User: The target is a DUF2958 domain-containing protein from Spirochaetota, possibly a single domain of it, and the binder is a nanobody.

Target sequence: MILLPLEIEEQIPLLYSTENYKPENVSVIIKYFYPCGSATWYVTEYSPADKLFFGFAELLRGEGELGYFSLAELSNFKDKYGIGIERDVNFSGCLLQVILNGKRP

Starting design: QVQLVESGGGLVQPGGSLRLSCVASGFISDYHVMNWFRQAPGKEREFVAGVRLGFGLTYYADSVKGRFTVSRDDAKNTVYLQMNSLKPEDTGVYYCKRSIHLLGEDLWGQGTQVTVSS

Modelled complex:
Amino acid sequence: MILLPLEIEEQIPLLYSTENYKPENVSVIIKYFYPCGSATWYVTEYSPADKLFFGFAELLRGEGELGYFSLAELSNFKDKYGIGIERDVNFSGCLLQVILNGKRP
Amino acid sequence: QVQLVESGGGLVQPGGSLRLSCVASGFISDYHVMNWFRQAPGKEREFVAGVRLGFGLTYYADSVKGRFTVSRDDAKNTVYLQMNSLKPEDTGVYYCKRSIHLLGEDLWGQGTQVTVSS
């Protein structure tokens, strides 16, 4: 699947552009997930120049954290069965603070 | 390689304060976030607070918002967690973590025990 369609890329705030907003005012635009496990990535910012996201990632249950991750890292991952990271096409967005408080829509 | 060392934990009465330190021995760049977590016995680790090191933007779980403050001292390569108005529910081992994502190597500290006992 295409992880970052152009129309979605155009909607993501540039890296650091949400810096002065409170988390309750910052929107999560994309959810990525690994279909064979619990790993999820919630995206709030993107740099087209660096192909780098900022957001909230939870690779292991209970270890979710704010951080940076690249489009290449998501695109290049394949498990031993050839299964990679997917974009949740049913994700309708949420505020970052919802994620920080422990919810995982 | 970056190493993280937490300190400042201890035993404190409800309503008391502690300041935790997380000292990094390696370099820190604008693309790093230092996150604080805690884990009570028998529970999963949970996010507490975080700071984006390039611009110093801070984030908090609602359970600690208004009571905990993250700050940094770039000259000392240190991130702090000031914990005020402590409650028994804040008891646990506190970890700092440098975030490097997607099956990459995450860097955790050793943890520091915080006990809030009435």

How does this design sit on the target?

Expert: It uses all three CDR loops and a stretch of framework. Numbering runs sequentially along each chain, with no antibody scheme. The structures are computed, and every effect described comes from a model's assessment of the predicted interface rather than from measurement.

In CDR1, Val33 and Asn35 lie along the target strand running from Glu65 to Tyr68. In CDR2, Arg52 forms a salt bridge with the target's Glu45, while Tyr59 joins framework Phe47 on a hydrophobic patch around the target's Leu66 and Leu100. In CDR3, Lys97 pairs with the target's Glu65, and Leu102 reaches its Trp41. The starting design is the first reference, and any variant that improves on the reference replaces it.

User: What does Phe55 to Thr do in CDR2?

Expert: The modelled interaction gets stronger, so this variant becomes the reference. Phe55 lies against the target's Tyr16 and Glu19, whereas Thr touches only Tyr16. Binder Leu103 also loses contact with target Phe77. Lost contacts don't explain a gain, though a small polar residue may suit the neighbourhood of a glutamate better than a phenyl ring.

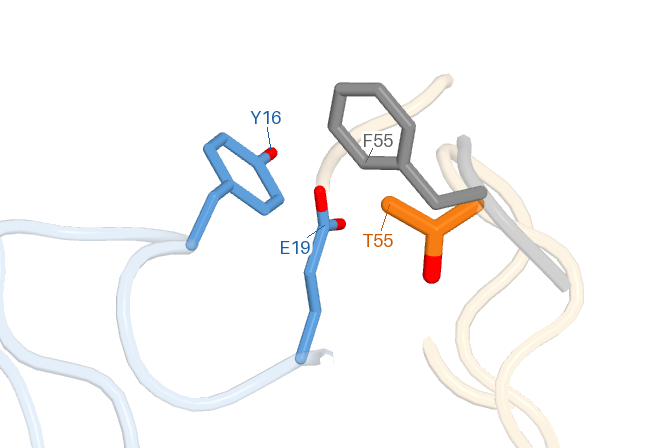
Phe55 to Thr beside target Tyr16 and Glu19, with the old side chain gray, the new one orange and target residues blue. In every panel, a dashed line is a polar contact in that particular model; the description keeps to bonds found in a majority of the models.

User: And Arg52 to Tyr, in the same loop?

Expert: The modelled interaction is much weaker, and the binder cannot be placed reliably. Besides its bridge to target Glu45, Arg52 hydrogen-bonds to Tyr68 and rests against Tyr16 and Phe54. Tyrosine could offer aromatic contact but has no positive charge, which is probably the trouble.

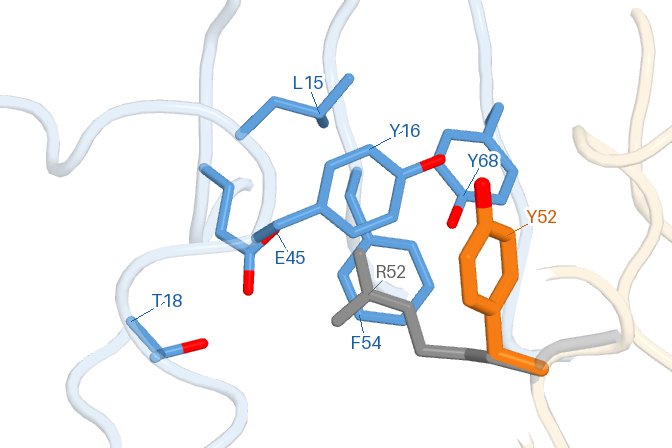
Arg52 to Tyr, laid onto the earlier pose, near target Tyr16, Glu45, Phe54 and Tyr68.

User: What about Asn35 to Ser together with Thr55 to Leu?

Expert: The pair greatly weakens the modelled interaction and leaves the pose uncertain. Asn35 touches target Glu65 and hydrogen-bonds to the backbone of Leu66, which the shorter serine may not reach. Leucine also changes the side chain facing target Tyr16, so neither substitution can be blamed alone.

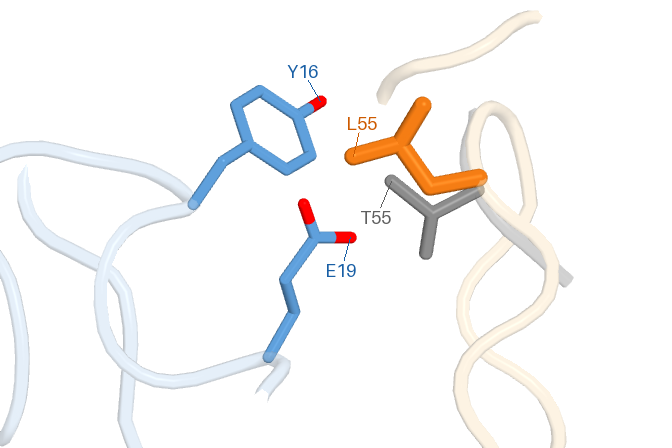
Thr55 to Leu beside target Tyr16 and Glu19.

User: Suppose the only substitution is Asn35 to Phe?

Expert: The modelled interaction becomes far weaker, with no dependable pose. A phenyl ring cannot make the amide's hydrogen bond to the target backbone at Leu66, and it may also crowd the strand.

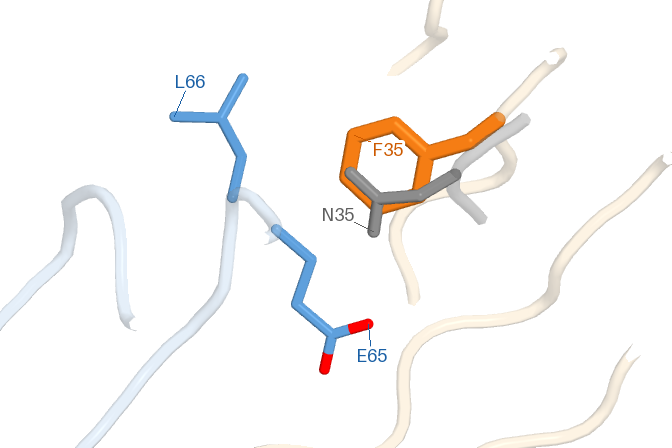
Asn35 to Phe beside target Glu65 and Leu66.

User: How does Arg52 to Asn with Thr55 to Gly fare?

Expert: It gives a much weaker modelled interaction and no settled placement. Asparagine is short and neutral, so it cannot form the salt bridge to target Glu45, and glycine removes the side chain touching Tyr16. Their separate effects are unknown.

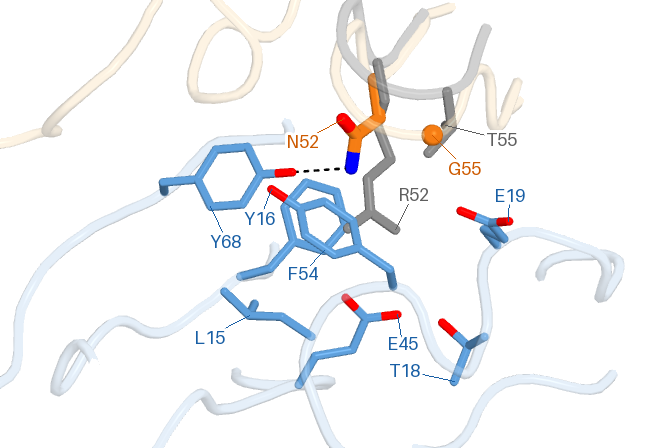
Arg52 to Asn and Thr55 to Gly near target Tyr16, Glu19, Glu45 and Tyr68.

User: What happens with Arg52 to His?

Expert: The modelled interaction weakens sharply, and the pose is again unreliable. Histidine is shorter than arginine and mostly uncharged at neutral pH, so it is probably a poor partner for target Glu45.

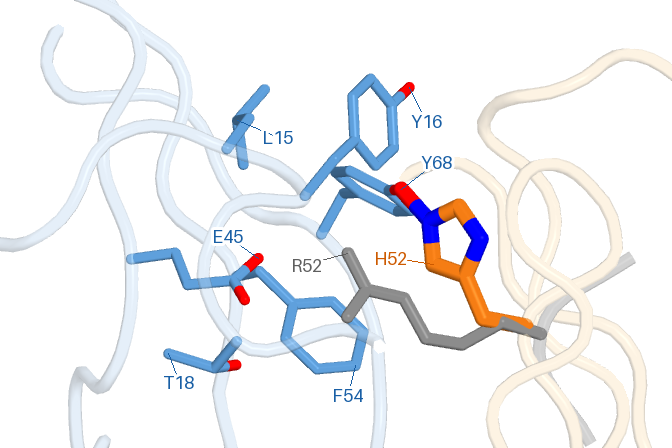
Arg52 to His near target Tyr16, Glu45, Phe54 and Tyr68.

User: And Arg52 to Lys?

Expert: The modelled interaction is about unchanged, and the reference keeps Arg. Lysine retains the bridge to target Glu45 and the contact with Phe54, and adds a bridge to Glu19, but gives up Tyr16 and the hydrogen bond to Tyr68. Binder Thr55 shifts from Tyr16 to Glu19. This suggests that a positive charge on a long side chain is what matters most here.

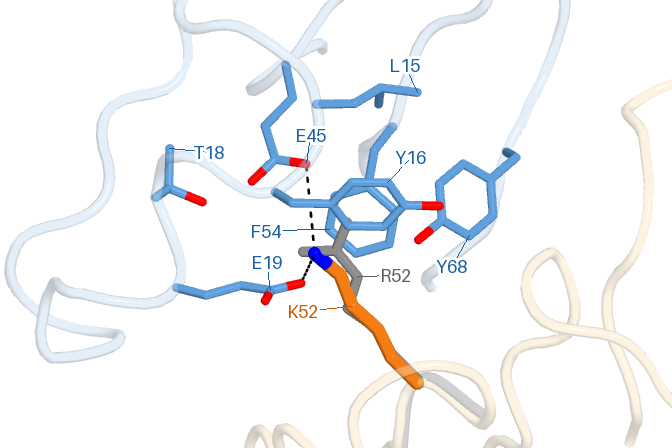
Arg52 to Lys near target Tyr16, Glu19, Glu45, Phe54 and Tyr68.

User: What does Asn35 to Leu do?

Expert: It makes the modelled interaction far weaker. Leucine touches target Glu65 and Leu66, but the backbone hydrogen bond is gone. Binder Val33 trades target Gly67 and Tyr68 for Phe54, and binder Phe37 leaves Glu63, while binder Ile100 gains a backbone hydrogen bond to Glu65. Since leucine is close to asparagine in size, the missing amide is the likely cause.

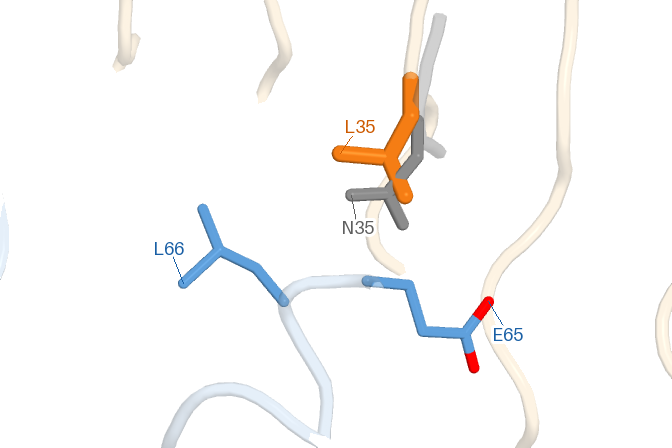
Asn35 to Leu beside target Glu65 and Leu66.

User: How about Val33 to Leu, nearby in CDR1?

Expert: A large weakening of the modelled interaction follows, and no pose is trustworthy. Val33 sits over the target's Leu66, Gly67 and Tyr68. Glycine allows a close approach to the strand, and a longer side chain may not fit that space.

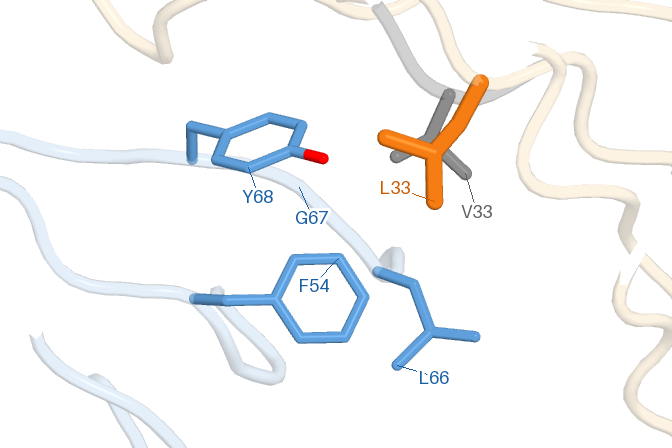
Val33 to Leu near target Phe54, Leu66, Gly67 and Tyr68.

User: What comes of Tyr59 to Phe in CDR2?

Expert: The modelled interaction gets much weaker. Both rings touch the same target residues, Pro23, Phe54, Leu66, Leu96 and Leu100, so the contacts don't explain it. The hydroxyl seems to matter, although no hydrogen bond from it to the target is evident.

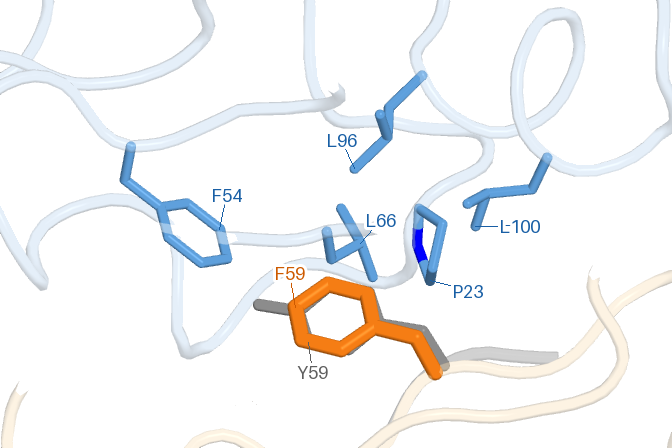
Tyr59 to Phe among target Pro23, Phe54, Leu66, Leu96 and Leu100.

User: And Tyr31 to His in CDR1?

Expert: There is little change in the modelled interaction, so Tyr stays. Tyr31 hydrogen-bonds to target Asp50 and leans on Leu52 and Tyr68. Histidine instead hydrogen-bonds to target Tyr16, and binder Ser99 gains a hydrogen bond to Glu65. The new contacts may offset the old.

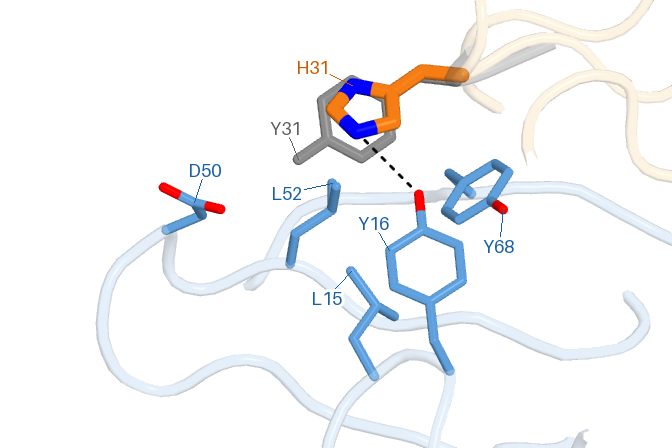
Tyr31 to His near target Tyr16, Asp50, Leu52 and Tyr68.

User: What about Asp30 to Tyr combined with Lys97 to Asn?

Expert: Together they leave the modelled interaction far weaker and the placement unresolved. Asp30 only grazes target Tyr16 and Tyr68 in the reference, whereas Lys97 has a salt bridge with Glu65. Losing that bridge is a plausible cause, but the added bulk at position 30 could contribute.

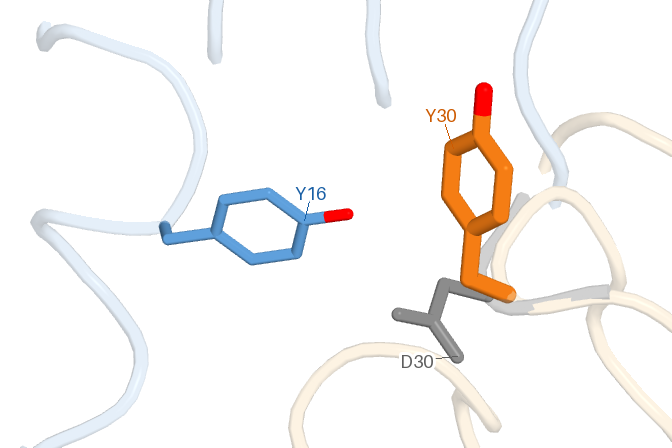
Asp30 to Tyr, laid onto the earlier pose, beside target Tyr16.

User: What does Gly54 to Lys do in CDR2?

Expert: It strengthens the modelled interaction, and the reference now carries Lys54 along with Thr55. Glycine has no consistent target contact, while lysine lies against Tyr16, and binder Leu103 gains contact with target Trp41. Lysine's long hydrocarbon stem can cover an aromatic ring, which may account for the gain. It forms no salt bridge.

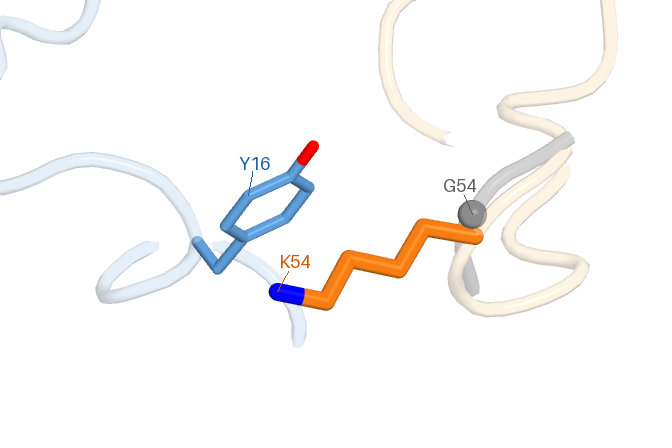
Gly54 to Lys beside target Tyr16.

User: And Asp30 to Ser?

Expert: The modelled interaction holds roughly level, and the reference is unchanged. In this reference, Asp30 has a backbone hydrogen bond to target Tyr16. Serine makes no lasting contact, and binder Tyr31 loses its bond to target Asp50, so both bonds appear dispensable.

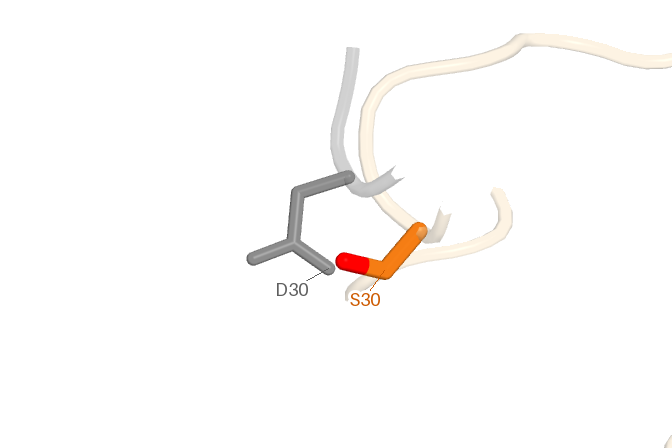
Asp30 to Ser, with no target residue close enough to be drawn.

User: How does Arg52 to Met with His101 to Asn turn out?

Expert: The result is a much weaker modelled interaction, without a credible pose. Methionine is long but has no charge for target Glu45. The other substitution replaces a CDR3 histidine that hydrogen-bonds to target Glu73 in this reference. The lost charge fits the earlier pattern, though this variant doesn't isolate it.

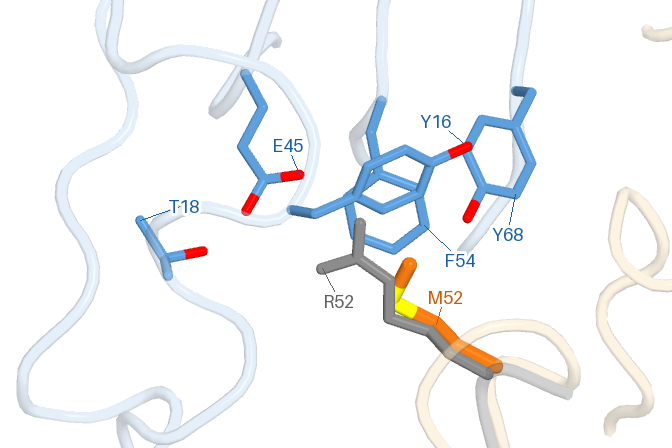
Arg52 to Met near target Tyr16, Glu45, Phe54 and Tyr68.

User: What about Asp30 to Phe with Arg52 to Pro?

Expert: The modelled interaction becomes far weaker, and the binder's position is uncertain. Proline cannot make arginine's links to target Glu45 and Tyr68, while phenylalanine adds bulk where Asp30's backbone meets Tyr16. Either could contribute.

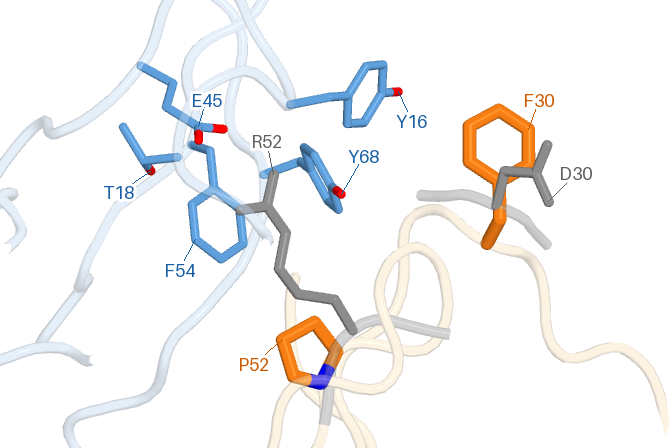
Arg52 to Pro and Asp30 to Phe, with target Tyr16, Glu45, Phe54 and Tyr68.

User: What happens with Leu102 to Arg in CDR3?

Expert: The modelled interaction weakens greatly, with no reliable pose. Leu102 only brushes target Trp41, Leu59, Tyr68, Phe69 and Glu73 in the reference, so lost contacts hardly explain it. A long, charged side chain may be hard to accommodate in these largely hydrophobic surroundings.

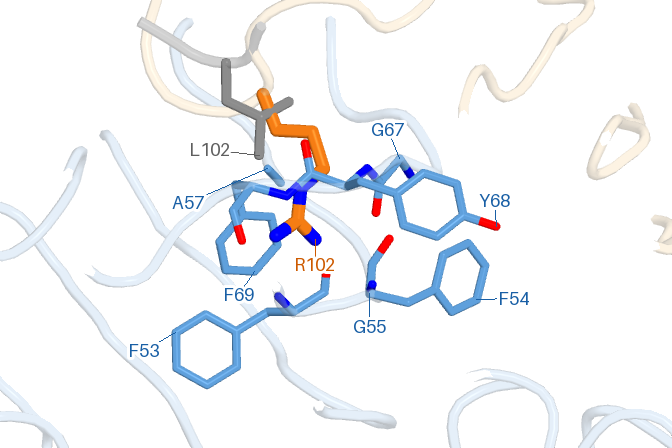
Leu102 to Arg, laid onto the earlier pose, near target Phe54, Gly67, Tyr68 and Phe69.

User: And Leu57 to Ser in CDR2 with Leu103 to Ser in CDR3?

Expert: The modelled interaction gets stronger, and both serines enter the reference. Leu57 simply touches target Glu19, whereas Ser57 also hydrogen-bonds to it. Binder Thr55 and Arg52 now engage Glu19 too, through a hydrogen bond and a salt bridge respectively.

Ser103 gives up leucine's contact with target Trp41, binder Tyr31 loses its bond to Asp50, and binder Asp106 is no longer close to the like-charged Glu63. The polar network around Glu19 is a plausible source of the gain, but neither substitution is tested alone.

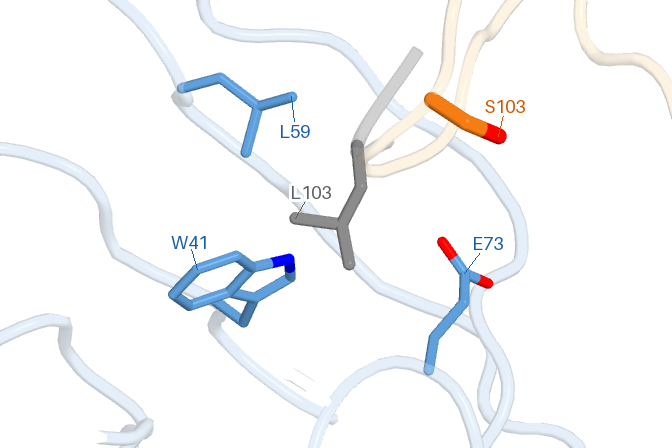
Leu103 to Ser near target Trp41, Leu59 and Glu73.

User: What does Arg52 to Pro do on its own here?

Expert: It makes the modelled interaction much weaker, so Arg stays. Proline touches only target Phe54, losing the bridges to Glu19 and Glu45, the bond to Tyr68 and the contact with Tyr16. The hydrogen bonds from binder Thr55 and Ser57 to Glu19 vanish too, suggesting that arginine helps organise that network. A new bridge from binder Arg45 to target Glu63 doesn't compensate.

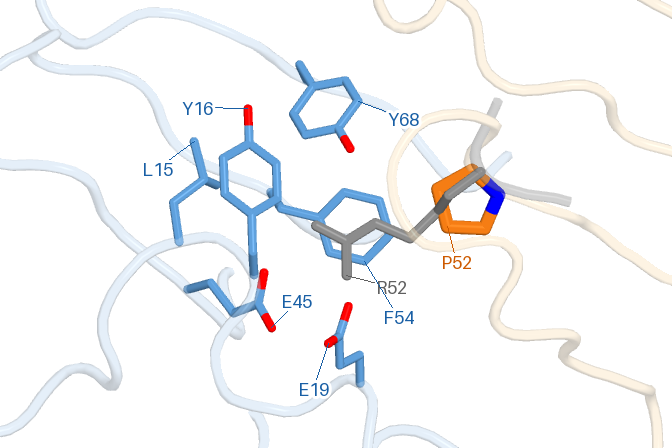
Arg52 to Pro near target Tyr16, Glu19, Glu45, Phe54 and Tyr68.

User: Which design is best overall?

Expert: It is the one carrying Gly54 to Lys, Phe55 to Thr, Leu57 to Ser and Leu103 to Ser. Its modelled interaction is far stronger than the starting design's, and its interface is predicted with confidence.

Final design: QVQLVESGGGLVQPGGSLRLSCVASGFISDYHVMNWFRQAPGKEREFVAGVRLKTGSTYYADSVKGRFTVSRDDAKNTVYLQMNSLKPEDTGVYYCKRSIHLSGEDLWGQGTQVTVSS

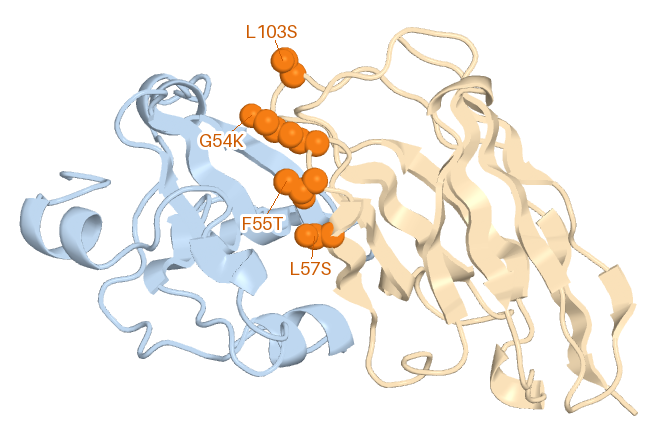
The final complex, with the target pale blue, the binder pale orange and side chains that differ from the start as orange spheres.

User: So what does this target want from a binder?

Expert: The predictions favor a long, positively charged residue at binder position 52, Arg or Lys, facing target Glu45 and Glu19. Around it they favor small hydroxyl-bearing side chains at 55 and, less certainly, 57 for Glu19, with Lys54 against Tyr16.

Along the target strand, they favor compact Val33 and the backbone-bonding amide of Asn35. Tyr59 suits the hydrophobic patch, and Leu102 the area by Trp41. Binder Lys97, Phe47, Asp62 and Lys65 also hold contacts in the final model, though none is tested alone. Positions 30 and 31 tolerate Ser and His respectively.

The predictions argue against removing the charge at 52, placing a hydrophobic residue at 35, enlarging Val33, dropping the Tyr59 hydroxyl or putting arginine at 102.